Designing a nanobody against the molecular chaperone Tir

A tyrosine stood out among the leucines on the strands of this binding site, which also took in a loop aspartate and a largely nonpolar stretch of helix. The target was the molecular chaperone Tir from Verrucomicrobiota, possibly a single domain of it, and the binder was a nanobody. All structures and changes in binding came from computation, not experiment.

Target sequence: METLKQYLATLKNTLGLDKLELNDDNQTYLLFDDIILVQITYKDDDSVELLAKLGVVDADNEALYQRIMEANLFWNGTEGAILSMDPVSQSIELVRRELMPDIPDYKFFEKRIESFVNVAEHWIKTIAEESGSEANAAVGMQI

Starting nanobody: EVQLVESGGGLVQAGGSLRLSCVASGIVPELIAQAWYRQPPGNERDWVATILFENLRYADSVKGRFTVSRDNAKNTLYLQMNSLEPEDTATYYCWDYGRLIWGQGTLVTVSS

Folding the sequences together gives this model.
Amino acid sequence: METLKQYLATLKNTLGLDKLELNDDNQTYLLFDDIILVQITYKDDDSVELLAKLGVVDADNEALYQRIMEANLFWNGTEGAILSMDPVSQSIELVRRELMPDIPDYKFFEKRIESFVNVAEHWIKTIAEESGSEANAAVGMQI
Amino acid sequence: EVQLVESGGGLVQAGGSLRLSCVASGIVPELIAQAWYRQPPGNERDWVATILFENLRYADSVKGRFTVSRDNAKNTLYLQMNSLEPEDTATYYCWDYGRLIWGQGTLVTVSS
Repeated sequence: METLKQYLATLKNTLGLDKLELNDDNQTYLLFDDIILVQITYKDDDSVELLAKLGVVDADNEALYQRIMEANLFWNGTEGAILSMDPVSQSIELVRRELMPDIPDYKFFEKRIESFVNVAEHWIKTIAEESGSEANAAVGMQI
Repeated sequence: EVQLVESGGGLVQAGGSLRLSCVASGIVPELIAQAWYRQPPGNERDWVATILFENLRYADSVKGRFTVSRDNAKNTLYLQMNSLEPEDTATYYCWDYGRLIWGQGTLVTVSS
């Protein structure tokens, strides 16, 4: 936990933010380009979890779900993250979980965040273009 | 489920003020990040302002005239619009980043 707090303090300064701290649930949030909300959670097994919600995709959009499944194969479309669906909201989510010892310094942490955001941006655009949803399209056009 | 309902739109003269509200209803956990967007007649939906916890960001076209605030106890997001111009005429929508949902919109018409 202390290592993640140190990385977040450095990231706060690098991004010019006033505050970036874990809350009582060991979570914090970043908003990239006023579009991409990234949740960062510290877990009890000394791991860090990144989560971004990418858009809502109707359950009958078989072609888009097939592309999502293909992207997960050997992480070819996710750079080490996974794409999943929340069955309640039908929200497609990008998740990456990594043990803190596997992130040996701040530069590795910064690259993890950058990689995650880049993948999230790509998929927000793809979902906006291919879901047929006006709601997704409005957000995706801002990127 | 969570629903967002905007209100407070109407007809106002140029130079006037309006305050919009967006109420989140249903089972509402902590509201983390929300935004105001607007859609001028015949145009695409444009970003207006964002709140992330206590951090506020504004589109250049509204800086100094519009103010966002939030009452977490009432699950309500506000947009105070001052010095309104005819170019501010649009349907205003609230957006919840954490739930990926829009409100139904509220129409603001600014007459010259």

Numbering ran sequentially along each chain, without an antibody scheme. Each step altered the working design, meaning the best one so far, and was compared with it.

Step 1. Thr50Val and Asn55Leu, both in CDR2, were predicted to be severely damaging. The threonine had grazed target Leu31 and Asp34, and the asparagine target Asp18. Losing polar groups beside aspartates may have been costly, but no reliable pose emerged to show this. The starting design was kept.

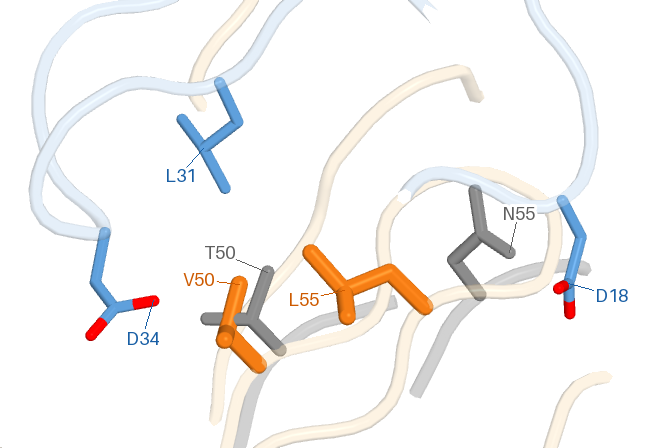
Thr50Val and Asn55Leu with target Asp18, Leu31 and Asp34, showing old side chains in gray, new ones in orange and target residues in blue. In every panel, a dashed line is a polar contact in that particular model; the description keeps to bonds found in a majority of the models.

Step 2. Tyr97Met and Leu100Val, in CDR3, ranked far lower and were dropped. Tyr97 had rested against target Leu31, Asp34, Ile35 and Leu37 and hydrogen-bonded to the Asp34 backbone, while Leu100 had covered target Lys53 and Gly55. Methionine lacked the hydroxyl and valine was shorter, but the variant could not be placed confidently, leaving the cause open.

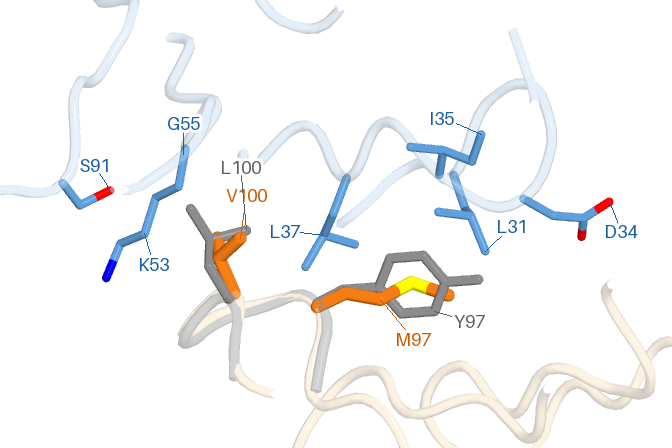
Tyr97Met and Leu100Val with target Leu31, Asp34, Ile35, Leu37, Lys53 and Gly55.

Step 3. Tyr97His with Leu100Phe gave a much poorer predicted binder. Histidine brought a smaller, more polar ring to the target's leucines, and phenylalanine added bulk by target Lys53 and Gly55. Either might have fitted badly; again there was no trustworthy pose, and neither was kept.

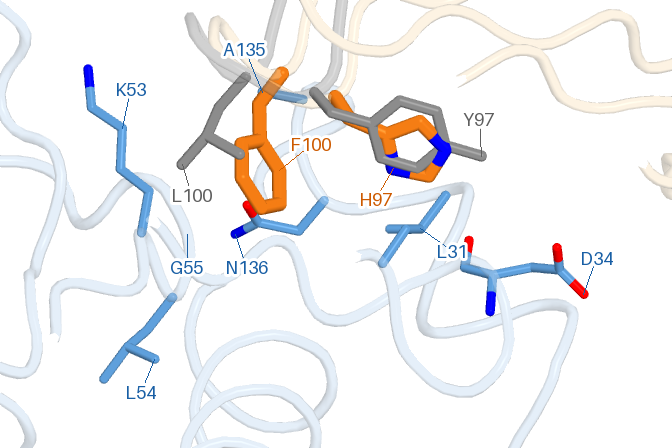
Tyr97His and Leu100Phe with target Leu31, Asp34, Lys53 and Gly55.

Step 4. Leu52Phe and Phe53Tyr, in CDR2, brought a predicted gain. Leu52 had only brushed target Tyr29, Leu30, Leu31 and Leu37, whereas the broader phenylalanine settled against Tyr29, Leu30 and Leu31. Binder residue 53 eased away from target Tyr29, and binder Ala33 lost its contact with target Leu37. Fuller nonpolar packing at 52 was a plausible explanation, though untested alone. Both replacements entered the working design.

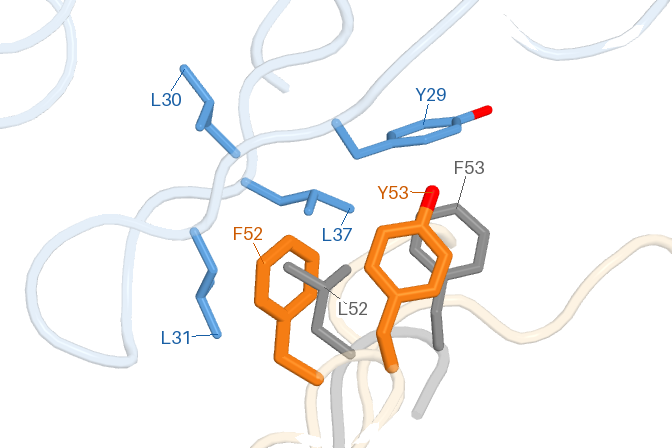
Leu52Phe and Phe53Tyr with target Tyr29, Leu30, Leu31 and Leu37.

Step 5. Arg57Asn in CDR2 and Trp95Gln in CDR3 were expected to hurt badly. Residue 57 traded a salt bridge with target Asp34 for a hydrogen bond, and Gln95 scarcely reached target Val139, on which the tryptophan had rested. Binder Thr50 gained a hydrogen bond to the target's Asp34 backbone, but binder Tyr37 lost target Gln142, and binder Gly98 lost its backbone bond to target Lys53. Removing a large ring may have unsettled the wider interface. The pair was discarded.

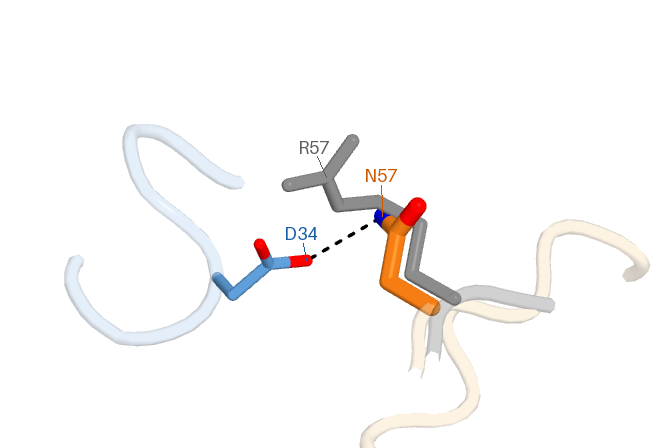
Arg57Asn with target Asp34.

Step 6. Pro29Asp in CDR1 and Arg57Asn were predicted to be advantageous, and both were carried forward. Binder residue 29 had no steady target contact before or after. Asn57 again lay against target Asp34, its neutral amide giving a hydrogen bond in place of the salt bridge. These contacts did not explain the gain, but the result pointed to Trp95Gln as the likely problem in step 5.

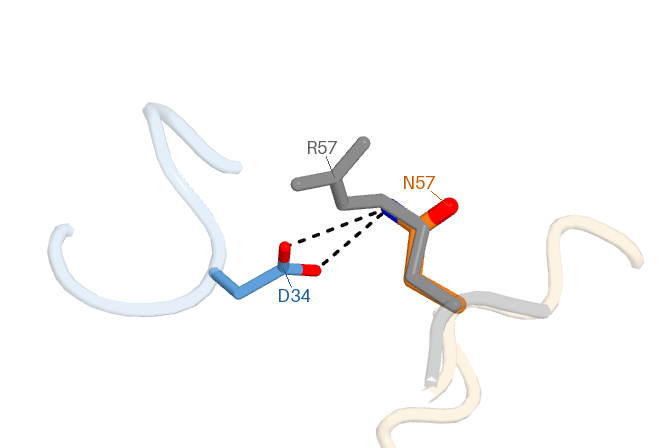
Arg57Asn with target Asp34.

Step 7. Ile32Leu in CDR1, with Phe52Val and Tyr97Leu, produced a large predicted loss and was set aside. Ile32 and Phe52 had both leaned on target Tyr29, and Tyr97 had spanned target Leu31, Asp34, Ile35 and Leu37. Removing two rings at once may have left this surface poorly covered, but without a dependable pose no single replacement could be blamed.

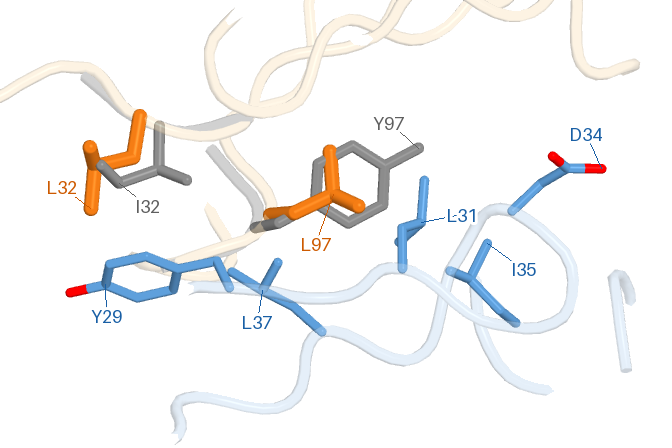
Ile32Leu and Tyr97Leu with target Tyr29, Leu31, Asp34, Ile35 and Leu37.

Step 8. Asn55Asp, Tyr97Ile and Gly98Gln together ranked higher. Ile97 kept only target Leu31 from the tyrosine's contacts. Gln98 preserved the backbone hydrogen bond to target Lys53 and laid its new side chain on target Leu37, which binder Ala33 and Phe52 now also met. Closer packing around that leucine may have outweighed the drawbacks: binder Asp55 sat near the like charge of target Asp18, and binder Trp102 lost target Ala138. All three replacements joined the working design, their individual effects unknown.

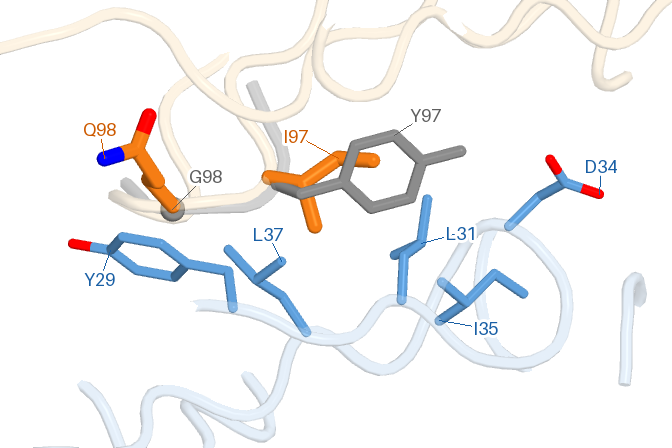
Tyr97Ile and Gly98Gln with target Tyr29, Leu31, Asp34, Ile35 and Leu37.

Step 9. Phe52Leu, Asn57Lys and Gln98Glu made a far poorer predicted binder and were not retained. Lys57 formed a salt bridge with target Asp34, and Glu98 kept the glutamine's contacts. Leu52, however, held only target Leu31, giving up Tyr29, Leu30 and Leu37. That lost packing seemed the likeliest cause, and the new salt bridge did not rescue the design.

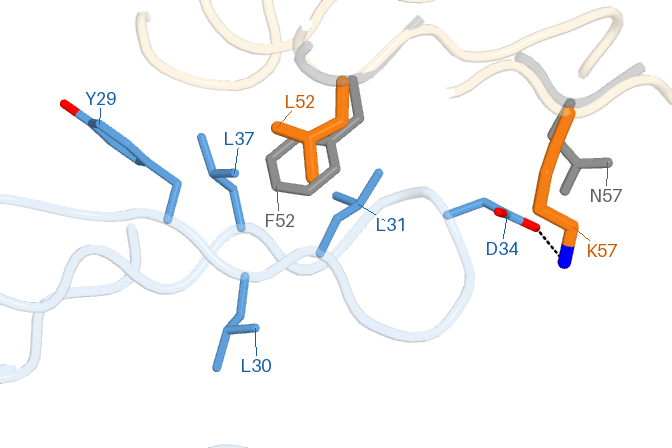
Phe52Leu and Asn57Lys with target Tyr29, Leu30, Leu31, Asp34 and Leu37.

Step 10. Ala33Leu in CDR1 and Leu100Phe ranked much lower. Leu33 reached target Leu31 as well as Leu37, and Phe100 exchanged target Val56 for Leu54 while staying on Lys53 and Gly55. Meanwhile, binder Trp47, Thr50 and Asn57 all stopped packing against target Asp34. The extra bulk may have shifted the nanobody off that loop, and the working design stood.

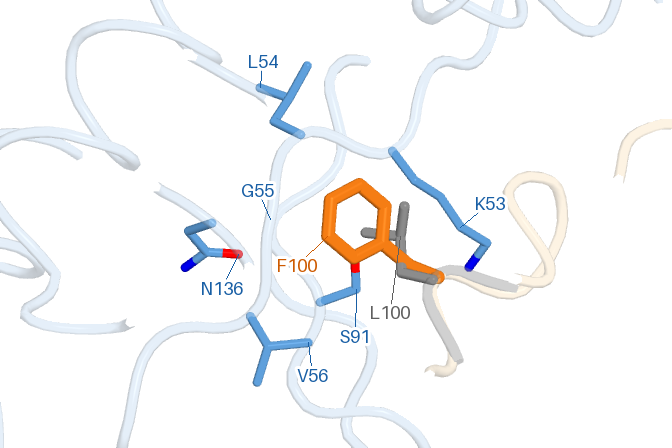
Leu100Phe with target Lys53, Leu54, Gly55 and Val56.

Step 11. Phe52Tyr and Gln98Glu were predicted to be tolerated, with about the same ranking. Tyr52 still covered target Tyr29, Leu30 and Leu31, lost Leu37, and hydrogen-bonded to the Tyr29 backbone. Glu98 kept the earlier contacts and added packing and a hydrogen bond to target Tyr29. The new bonds may merely have repaid the cost of taking polar groups out of water. Neither replacement was adopted, though Glu98 now looked an unlikely culprit in step 9.

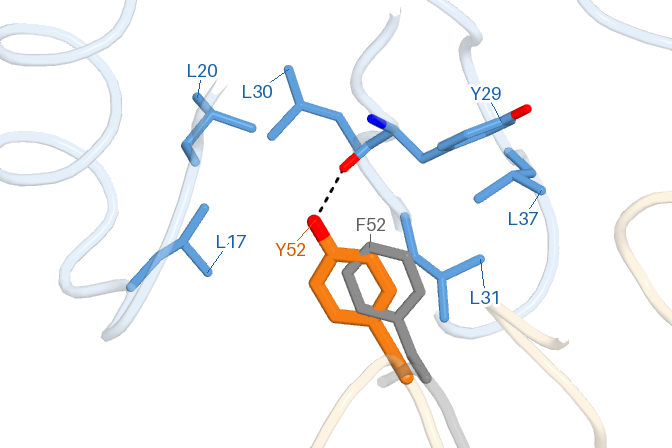
Phe52Tyr with target Tyr29, Leu30, Leu31 and Leu37.

Step 12. Phe52Asp with Ile97Val was expected to hurt greatly. Asp52 retained only target Leu31, and the shorter Val97 moved from target Leu31 to Ile35. A small charged group was probably a poor substitute for a ring on this nonpolar patch, although the valine may have contributed. Both were left behind.

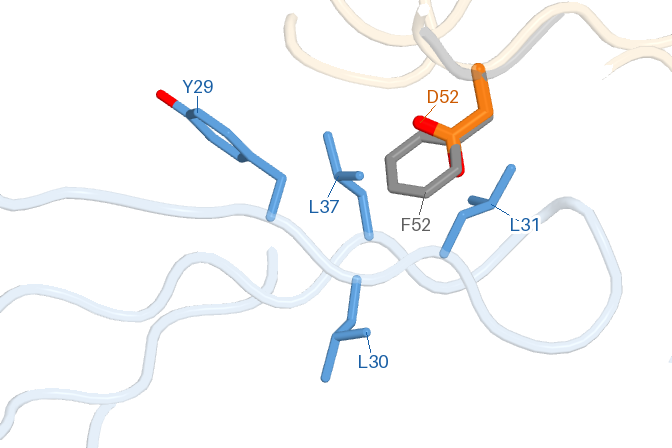
Phe52Asp with target Tyr29, Leu30, Leu31 and Leu37.

Step 13. Ala33Gly and Gln98Arg led to a steep predicted loss and were dropped. Without its methyl group, binder residue 33 no longer touched target Leu37. Arg98 still did, but lost the backbone hydrogen bond to target Lys53, perhaps because the two positive side chains repelled each other. Binder Trp102 regained target Ala138, apparently too little to compensate.

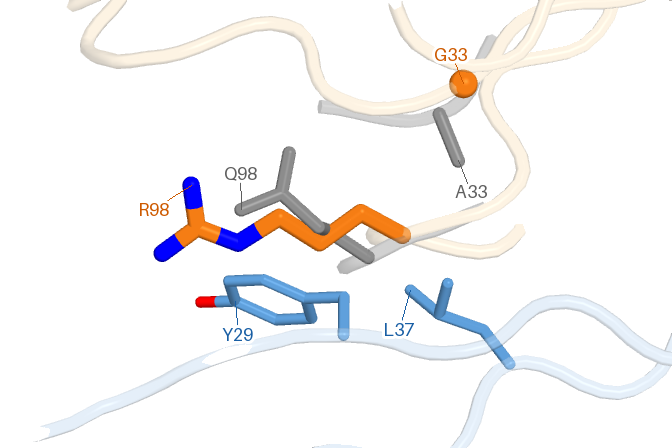
Ala33Gly and Gln98Arg with target Tyr29 and Leu37.

Step 14. Ala33Gln and Leu100Ala were predicted to be highly damaging and were not kept. Glutamine put a long polar side chain where a methyl had met target Leu37, and alanine removed most of the side chain covering target Lys53, Gly55 and Val56. Crowding and lost packing were both possible, but the modelled pose was too uncertain to tell.

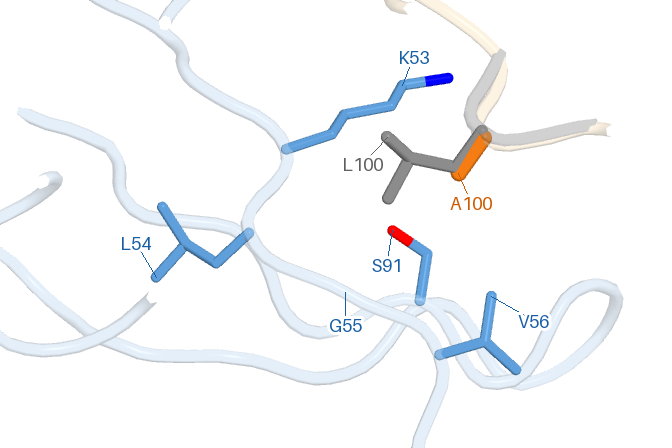
Leu100Ala, with the variant laid onto the earlier design's pose, beside target Lys53, Leu54, Gly55 and Val56.

Step 15. Ala33Gly with Leu100Val ranked lower, so the working design stayed. Gly33 again left target Leu37, and Val100 kept target Lys53 but fell short of Gly55 and Val56. Both replacements trimmed nonpolar contact, which probably accounted for the decline.

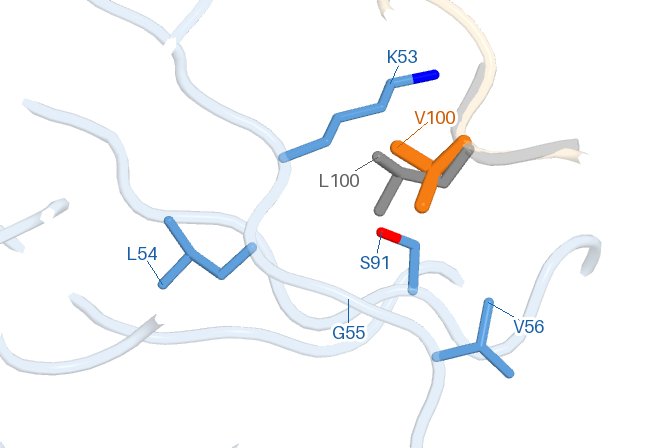
Leu100Val with target Lys53, Leu54, Gly55 and Val56.

The best design was the one from step 8, carrying Pro29Asp, Leu52Phe, Phe53Tyr, Asn55Asp, Arg57Asn, Tyr97Ile and Gly98Gln. It was a far better predicted binder than the start, with a confidently modelled interface.

Final nanobody: EVQLVESGGGLVQAGGSLRLSCVASGIVDELIAQAWYRQPPGNERDWVATIFYEDLNYADSVKGRFTVSRDNAKNTLYLQMNSLEPEDTATYYCWDIQRLIWGQGTLVTVSS

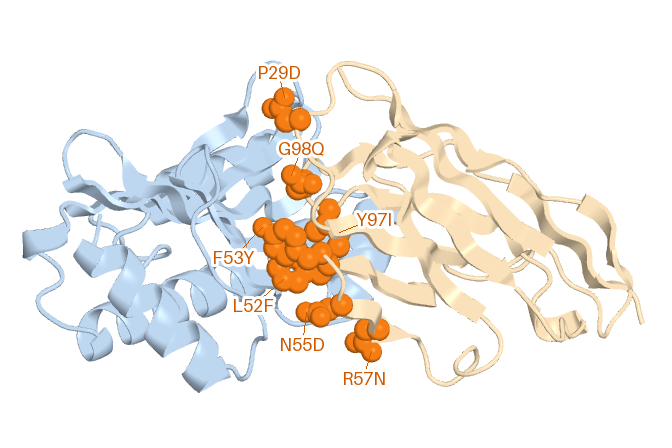
The whole final complex, with the target in pale blue, the binder in pale orange and side chains differing from the start as orange spheres.

The predictions favored close coverage of the target's Tyr29, Leu30, Leu31 and Leu37. This came from an aromatic ring at binder position 52, supported by Ile32, a small Ala33, Tyr53, Ile97 and Gln98, whose backbone also bonded to target Lys53. Binder Leu100 suited target Lys53, Gly55 and Val56, and Trp95 and Trp102 supplied large rings against the helix at target Val139. At target Asp34, the neutral Asn57, with Trp47 and Thr50 alongside, served without a salt bridge.

The designs predicted to be poorer suggested what to avoid: a nonaromatic residue at binder position 52, a larger or smaller one at 33 or 100, glutamine at 95, arginine at 98, and nonpolar residues at both 50 and 55. Because replacements always came in groups, each of these preferences remained an inference.